Minibinder mutations against oyster multiple epidermal growth factor-like domains protein 10

The target was multiple epidermal growth factor-like domains protein 10 from Ostrea edulis.

Target sequence: MELIKLSVMYLTFFLVKETFQNITARCDEGYYRNETSGTCIKCLPGYIGPNCSVPCVEGLYGNECQQQCPSSCSICNVIDGSCPKGLLVI

Starting binder sequence: GKVLEVKGRNYNLEVFRVDRDGKTLYYIVKIIRRSSGEVIFRVRVYLYSPRLIEYMIEKVAPDVSPELAIQFLYNAIYAVKRVKRLEAQQ

Structure prediction before any mutation:
């Protein structure tokens, strides 16, 4: 039942969030408000979720996390997929 | 069966498509901690349309914070969208 407090509230919030956008004046999920233009703009590469606050999971990058890191590295830059020779790209 | 695997440094993400009689019923997304092989997050995703998604979080390991679970959820949803996009290209 630990899943109830996480799953029920989060599932309800996520489903209802599509309808709550008009109440809070927030952009739809996957968009953020551009301070200069005042309009909702699609998340920049590397980010998804409400207010573009969620980085791509390790191994994915790009717009909507649609690109997979090169096979030569399991972690790459979430924006452009570049592979440093180190162990970690955040 | 498994239709996507993303290997990260700390986590693997796996997407399974569940079909019956040639129709896709839903997807299962697992986040696996690489150090232990433990499935630490599992969610079932029904993708009815681009704007109508239903999901049920089936497992969240006790040491996964609510903030991290939200990140896993959105990455799971976008991973399913990636699979759908790849399937449509066939």
């Amino acid at each position: 039942m630990e899943l109830i407090k996480l799953s029920v509230m989060y599932l309800t919030f996520f489903l209802v969030k599509e309808t709550f956008q008009n109440i809070t004046a927030r952009c739809d999920e996957g968009y953020y408000r551009n301070e200069t233009s005042g309009t909702c703009i699609k998340c920049l590469p590397g980010y998804i979720g409400p207010n573009c606050s969620v980085p791509c999971v390790e191994g994915l990058y790009g717009n909507e996390c649609q690109q997979q890191c090169p096979s030569s590295c399991s972690i790459c830059n979430v924006i452009d997929g570049s592979c440093p020779k180190g162990l970690l790209v955040i | 069966g498994k239709v996507l695997e993303v290997k990260g440094r700390n986590y693997n993400l796996e997407v399974f498509r569940v079909d019956r009689d040639g129709k896709t019923l839903y997807y299962i997304v697992k986040i696996i901690r690489r150090s232990s092989g433990e499935v630490i997050f599992r969610v079932r995703v029904y993708l009815y349309s681009p704007r109508l998604i239903e999901y049920m979080i089936e497992k969240v390991a006790p040491d996964v914070s609510p903030e991290l679970a939200i990140q896993f959820l959105y990455n799971a949803i976008y991973a399913v969208k990636r699979v759908k996009r790849l399937e449509a290209q066939q």

None of these binders was made or assayed; all structures and binding effects are computed predictions.

The first design mutated binder Tyr78 to Phe, which was predicted to disfavour binding relative to the starting sequence, the initial reference. From the binder's helix, Tyr78 had hydrogen bonded to target Glu29 and lain against Glu29, Ile48 and Glu64. The variant had no reliable pose. Since Phe lacks only the hydroxyl, that hydrogen bond probably mattered.

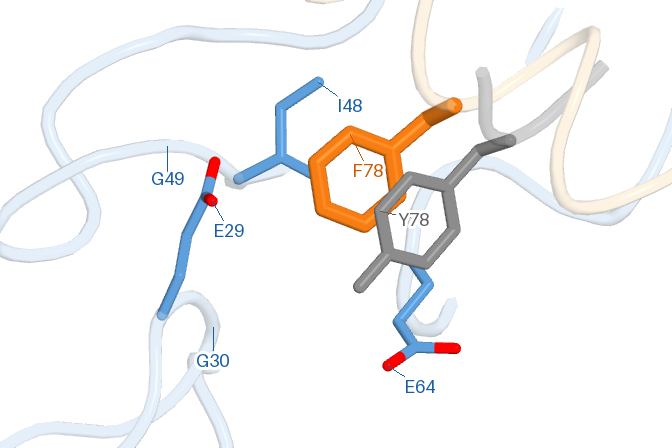
Binder Tyr78 to Phe, with the old side chain in gray, the new one in orange and target residues, including Glu29, Ile48 and Glu64, in blue. Here and below, any dashes link polar atoms that lie close in one sampled model; the description keeps to bonds found in a majority of the models.

With binder Tyr78 to Arg, the model engaged the target less strongly than the reference did. Arg could in principle pair with target Glu29 or Glu64, but no dependable complex emerged. A flexible, charged chain apparently could not replace the ring and its hydroxyl.

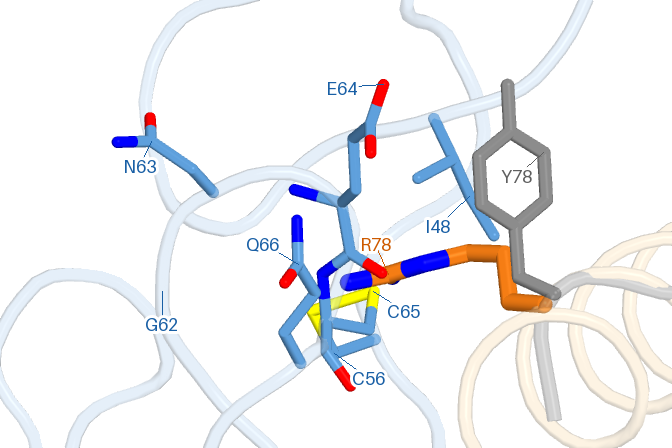
Binder Tyr78 to Arg, laid onto the reference pose, with target Ile48, Glu64 and Gln66.

For binder Tyr78 to Ile, the binding outlook was likely negative. Its placement was uncertain. Ile is hydrophobic, as would suit target Ile48, but is short and cannot hydrogen bond to Glu29 through its side chain.

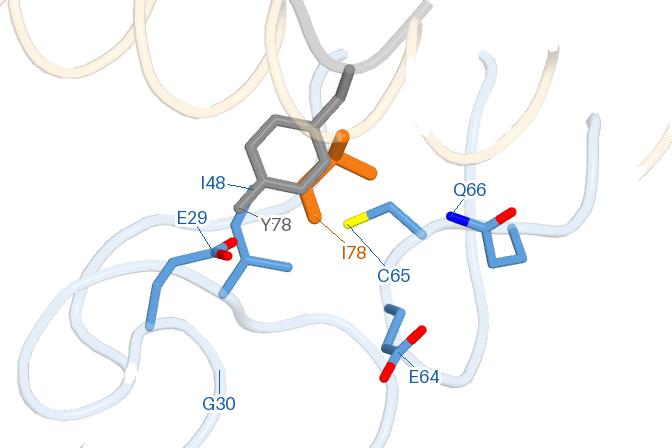
Binder Tyr78 to Ile, with target Glu29, Ile48 and Glu64.

The sequence containing binder Tyr78 to Leu was predicted to bind more loosely, again without a trustworthy pose. Hydrophobic bulk alone seemed insufficient here, and Tyr78 stayed.

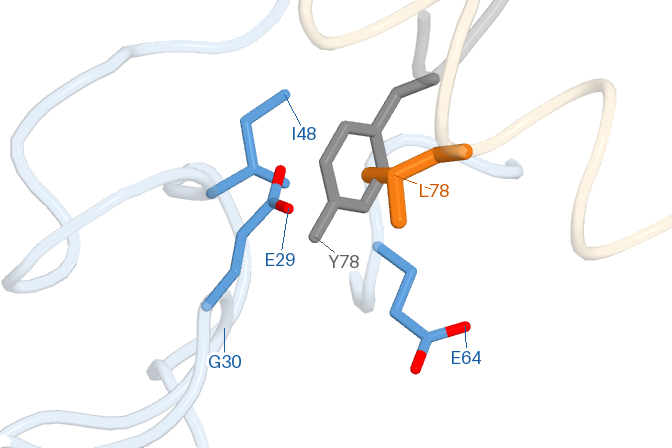
Binder Tyr78 to Leu, with target Glu29, Ile48 and Glu64.

Mutating binder Arg82 to Leu was predicted to favour the interaction. On the helix, Arg82 had touched target Gln66 and hydrogen bonded to its backbone. Leu82 kept contact with Gln66, made a backbone hydrogen bond with it and also reached target Leu60, a hydrophobic pairing that may explain the gain. The pose shifted: binder Arg9 came against target Glu58, and binder Tyr78 gained a backbone hydrogen bond with Gln66. Binder Asn10 lost its backbone bond with Glu58, while binder Arg85 lost its salt bridge to target Glu64 and its hydrogen bond to Gln66. This design became the reference.

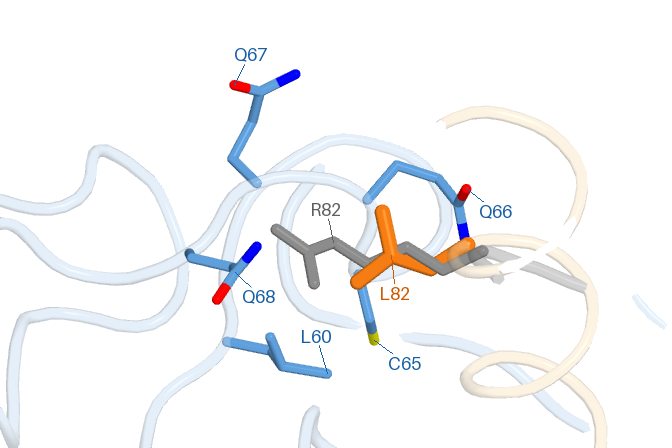
Binder Arg82 to Leu, with target Leu60, Gln66 and Gln68.

A design combining binder Lys7 to Leu and Asn10 to His was modelled as engaging far less strongly than the reference. Lys7, on the first strand, had grazed target Glu58 and Ser74, and Asn10, in the following loop, had only brushed Glu58. No convincing pose remained. Removing a positive charge near Glu58 may have hurt, but the two effects could not be separated.

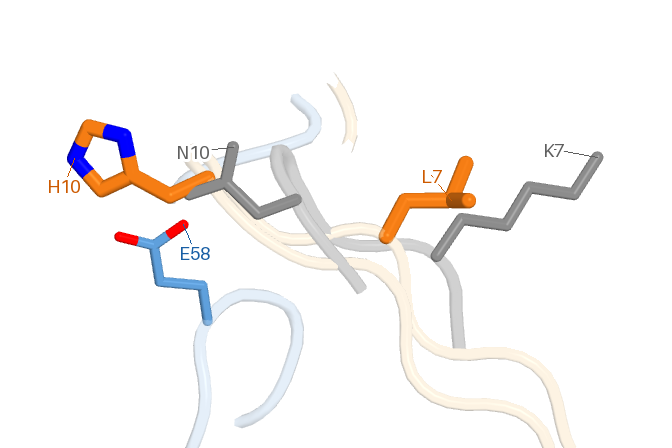
Binder Lys7 to Leu and Asn10 to His, with target Glu58.

The predicted outlook for binder Leu4 to Arg was negative. Leu4, also on the first strand, had made only marginal contact with target Gln68, and the variant could not be placed reliably. So faint a contact did not explain the loss.

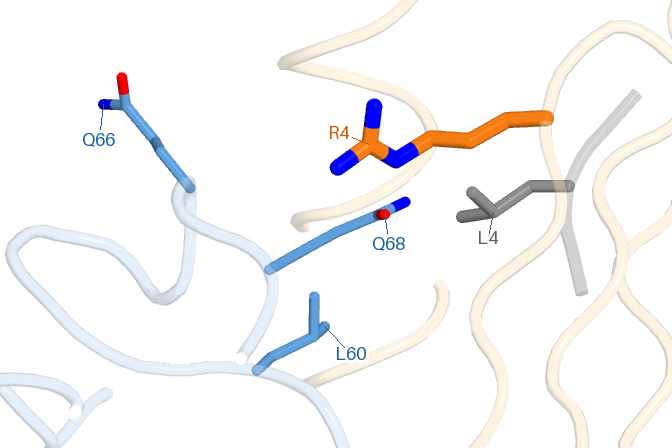
Binder Leu4 to Arg, with target Leu60, Gln66 and Gln68.

The sequence carrying binder Gly8 to Glu and Arg51 to Tyr was expected to bind much more loosely. Both sites lay in loops, Gly8 just touching target Glu58 and Arg51 making no lasting contact. The variant's pose was unresolved. Replacing Gly may have strained the loop or brought like charges together, though neither mutation was tried alone.

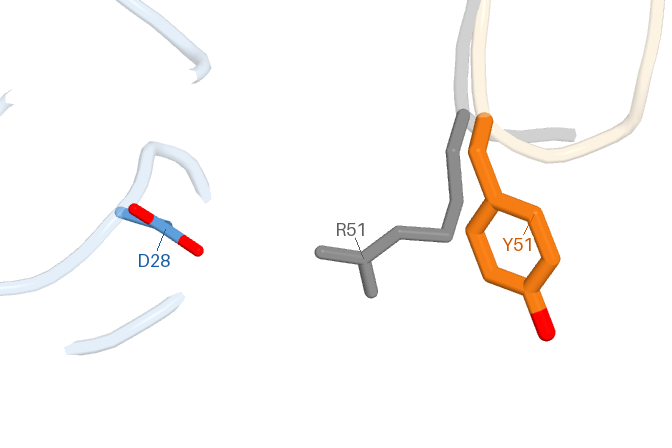
Binder Arg51 to Tyr, laid onto the reference pose, with target Asp28.

Under binder Asn75 to Phe, the computed interaction was strongly disfavoured. From the helix, Asn75 had hydrogen bonded to the backbone of target Pro55 and Val57 and fitted against Cys56 and Val57. Phe gave no credible pose, plausibly because a nonpolar side chain cannot satisfy those backbone groups.

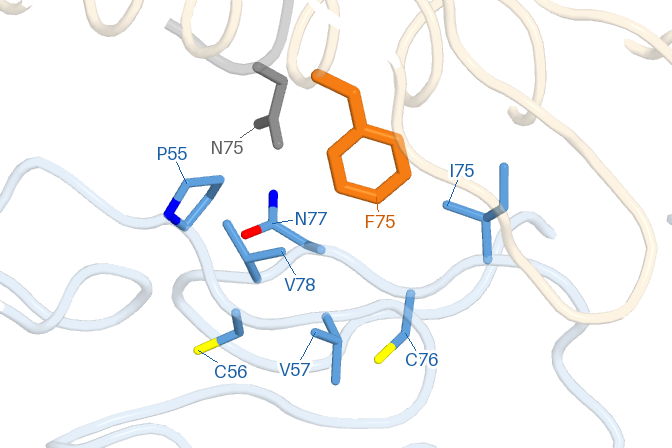
Binder Asn75 to Phe, with target Pro55, Cys56 and Val57.

The binder Tyr74 to His variant was predicted to engage far more weakly than the reference. This helix tyrosine had covered target Glu29, Gly49, Pro50 and Val54. His left the placement uncertain, suggesting that this largely nonpolar patch needed a broader, less polar ring.

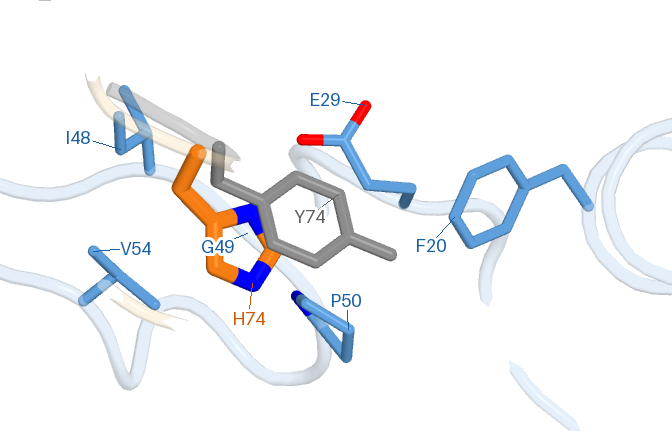
Binder Tyr74 to His, laid onto the reference pose, with target Glu29, Gly49, Pro50 and Val54.

For binder Ile70 to Glu, the binding outlook was likely positive. Ile70, on the helix, had no persistent target contact, whereas Glu70 skimmed target Pro50. Binder Arg85 also regained a hydrogen bond to target Gln66. These small changes did not clearly account for the gain, although Glu may suit an exposed site better than Ile. The design became the reference.

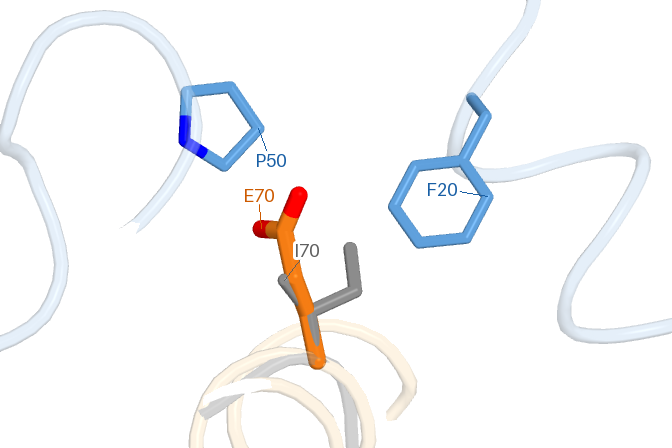
Binder Ile70 to Glu, with the old binder laid onto the new pose and target Phe20 and Pro50 drawn.

The sequence containing binder Lys59 to Tyr and Gln71 to Tyr was predicted to bind more tightly. Position 59, on the fifth strand, had no stable target contact before or after. On the helix, Gln71 had rested on target Val54, while Tyr71 lay against Pro55 and Val57. An aromatic ring suits such nonpolar partners, but no design isolated its contribution. Both mutations entered the reference.

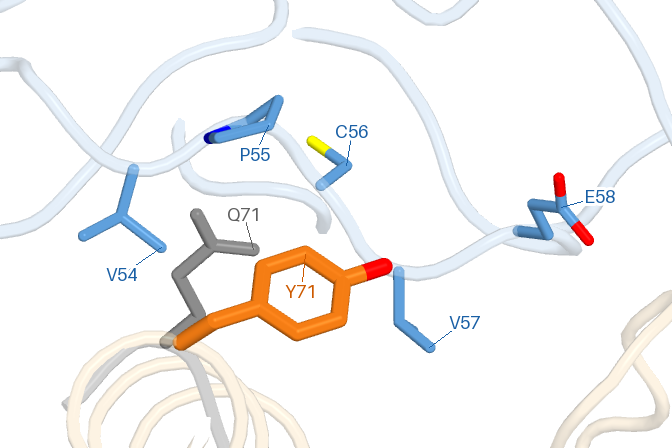
Binder Gln71 to Tyr, with target Val54, Pro55 and Val57.

With binder Tyr78 to Leu and Leu82 to Glu together, binding was predicted to be heavily disfavoured, and no firm pose was found. Tyr78 had bonded to target Glu29 and Gln66, while Leu82 had nestled against target Leu60, Gln66 and Gln68. Leu78 had already fared worse alone in the starting sequence. A charge beside target Leu60 may have added to the loss.

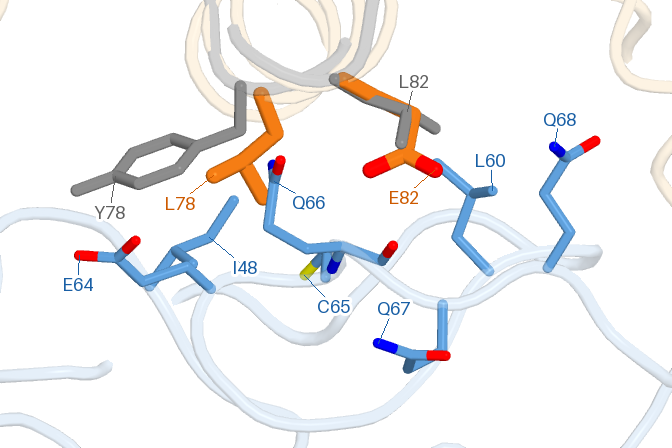
Binder Tyr78 to Leu and Leu82 to Glu, laid onto the reference pose, with target Ile48, Leu60, Glu64 and Gln66.

The variant with binder Asn75 to Ile and Lys81 to Ser engaged the target far less strongly than the reference in the prediction, and its pose was doubtful. Like Phe, Ile could not reproduce the bonds from Asn75 to the backbone of target Pro55 and Val57. Lys81, further along the helix, had only grazed target Gln66, but its share of the loss remained unknown.

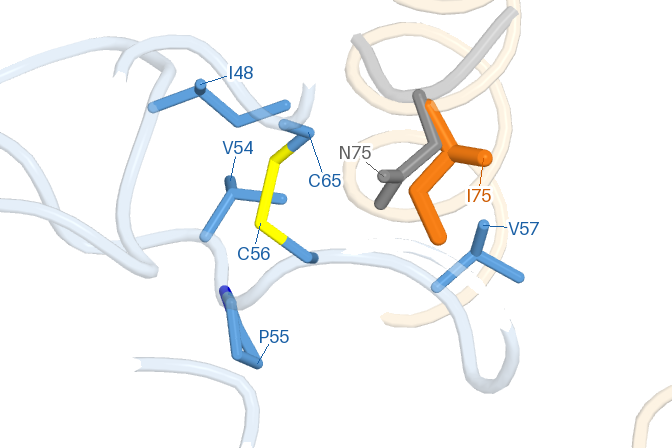
Binder Asn75 to Ile, laid onto the reference pose, with target Pro55, Cys56 and Val57.

For binder Gly8 to Asn with Tyr74 to Arg, the computed outlook was strongly negative. Gly8 had brushed target Glu58 and Ile75, and the patch under Tyr74 by then included target Ile48. The variant had no dependable pose. Arg, like His, may have matched that patch poorly, although losing the loop glycine could also have contributed.

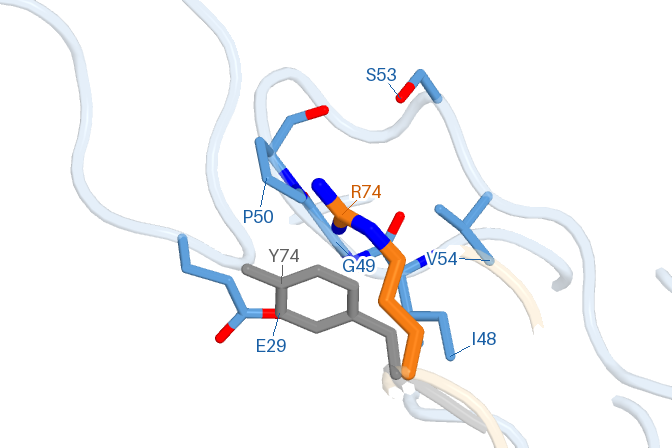
Binder Tyr74 to Arg, laid onto the reference pose, with target Glu29, Ile48, Pro50 and Val54.

The sequence with binder Leu47 to Lys and Pro62 to Arg bound more tightly in the prediction. Neither position 47, on the fourth strand, nor position 62, in a loop, held a steady target contact before or after. Elsewhere, binder Lys81 gained a salt bridge to target Glu64 and settled against Gln66. Any effect was presumably indirect and could not be assigned to either mutation. Both were kept.

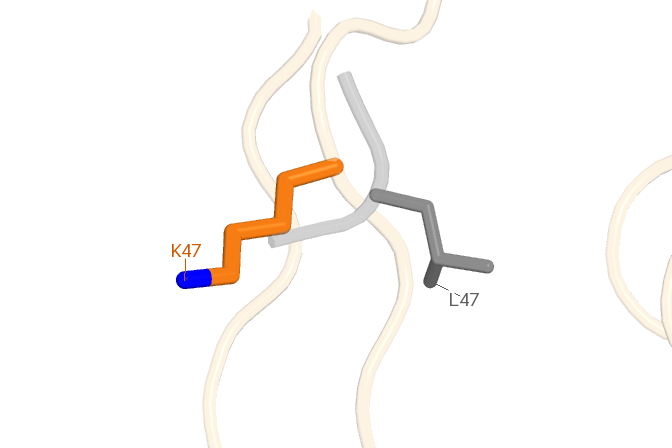
Binder Leu47 to Lys, with no target residue close enough to be drawn.

That design was the best overall, with a confidently modelled interface and predicted binding far better than the start. It carried Leu47 to Lys, Lys59 to Tyr, Pro62 to Arg, Ile70 to Glu, Gln71 to Tyr and Arg82 to Leu.

Final binder sequence: GKVLEVKGRNYNLEVFRVDRDGKTLYYIVKIIRRSSGEVIFRVRVYKYSPRLIEYMIEYVARDVSPELAEYFLYNAIYAVKLVKRLEAQQ

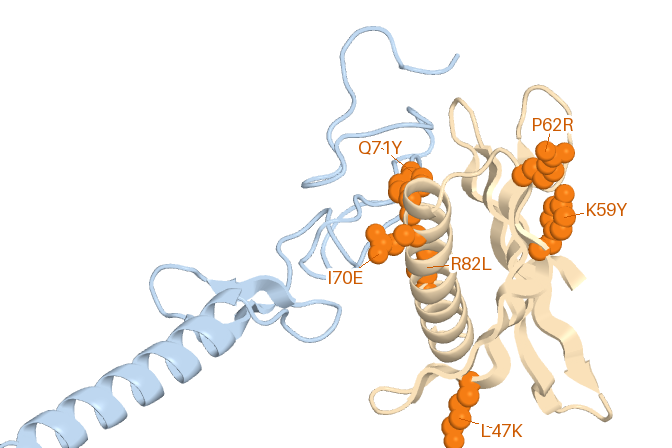
The final complex, with the target in pale blue, the binder in pale orange and side chains that differ from the start as orange spheres.

The predictions favoured a binder helix laid across the target's loops and anchored by three residues. Binder Tyr74 supplied a broad ring over target Ile48, Gly49, Pro50 and Val54. Asn75 supplied a small amide for the backbone of target Pro55 and Val57. Tyr78 supplied both a ring against target Ile48 and Glu64 and a hydroxyl for Glu29.

Around these, the predictions favoured hydrophobic Leu82 beside target Leu60 and Glu over Ile at binder position 70, ultimately against target Val54. The best model also placed binder Tyr71 on target Pro55 and Val57, paired binder Lys81 with target Glu64, and bonded binder Arg85 to the target Gln66 backbone. Off the helix, binder Val6 met target Gly59 and Leu60, and binder Arg9 met target Glu58 and Ile75. The changes to avoid, by these predictions, were replacements of the three anchors and, less certainly because most came in pairs, mutations at binder positions 4, 7, 8 and 10.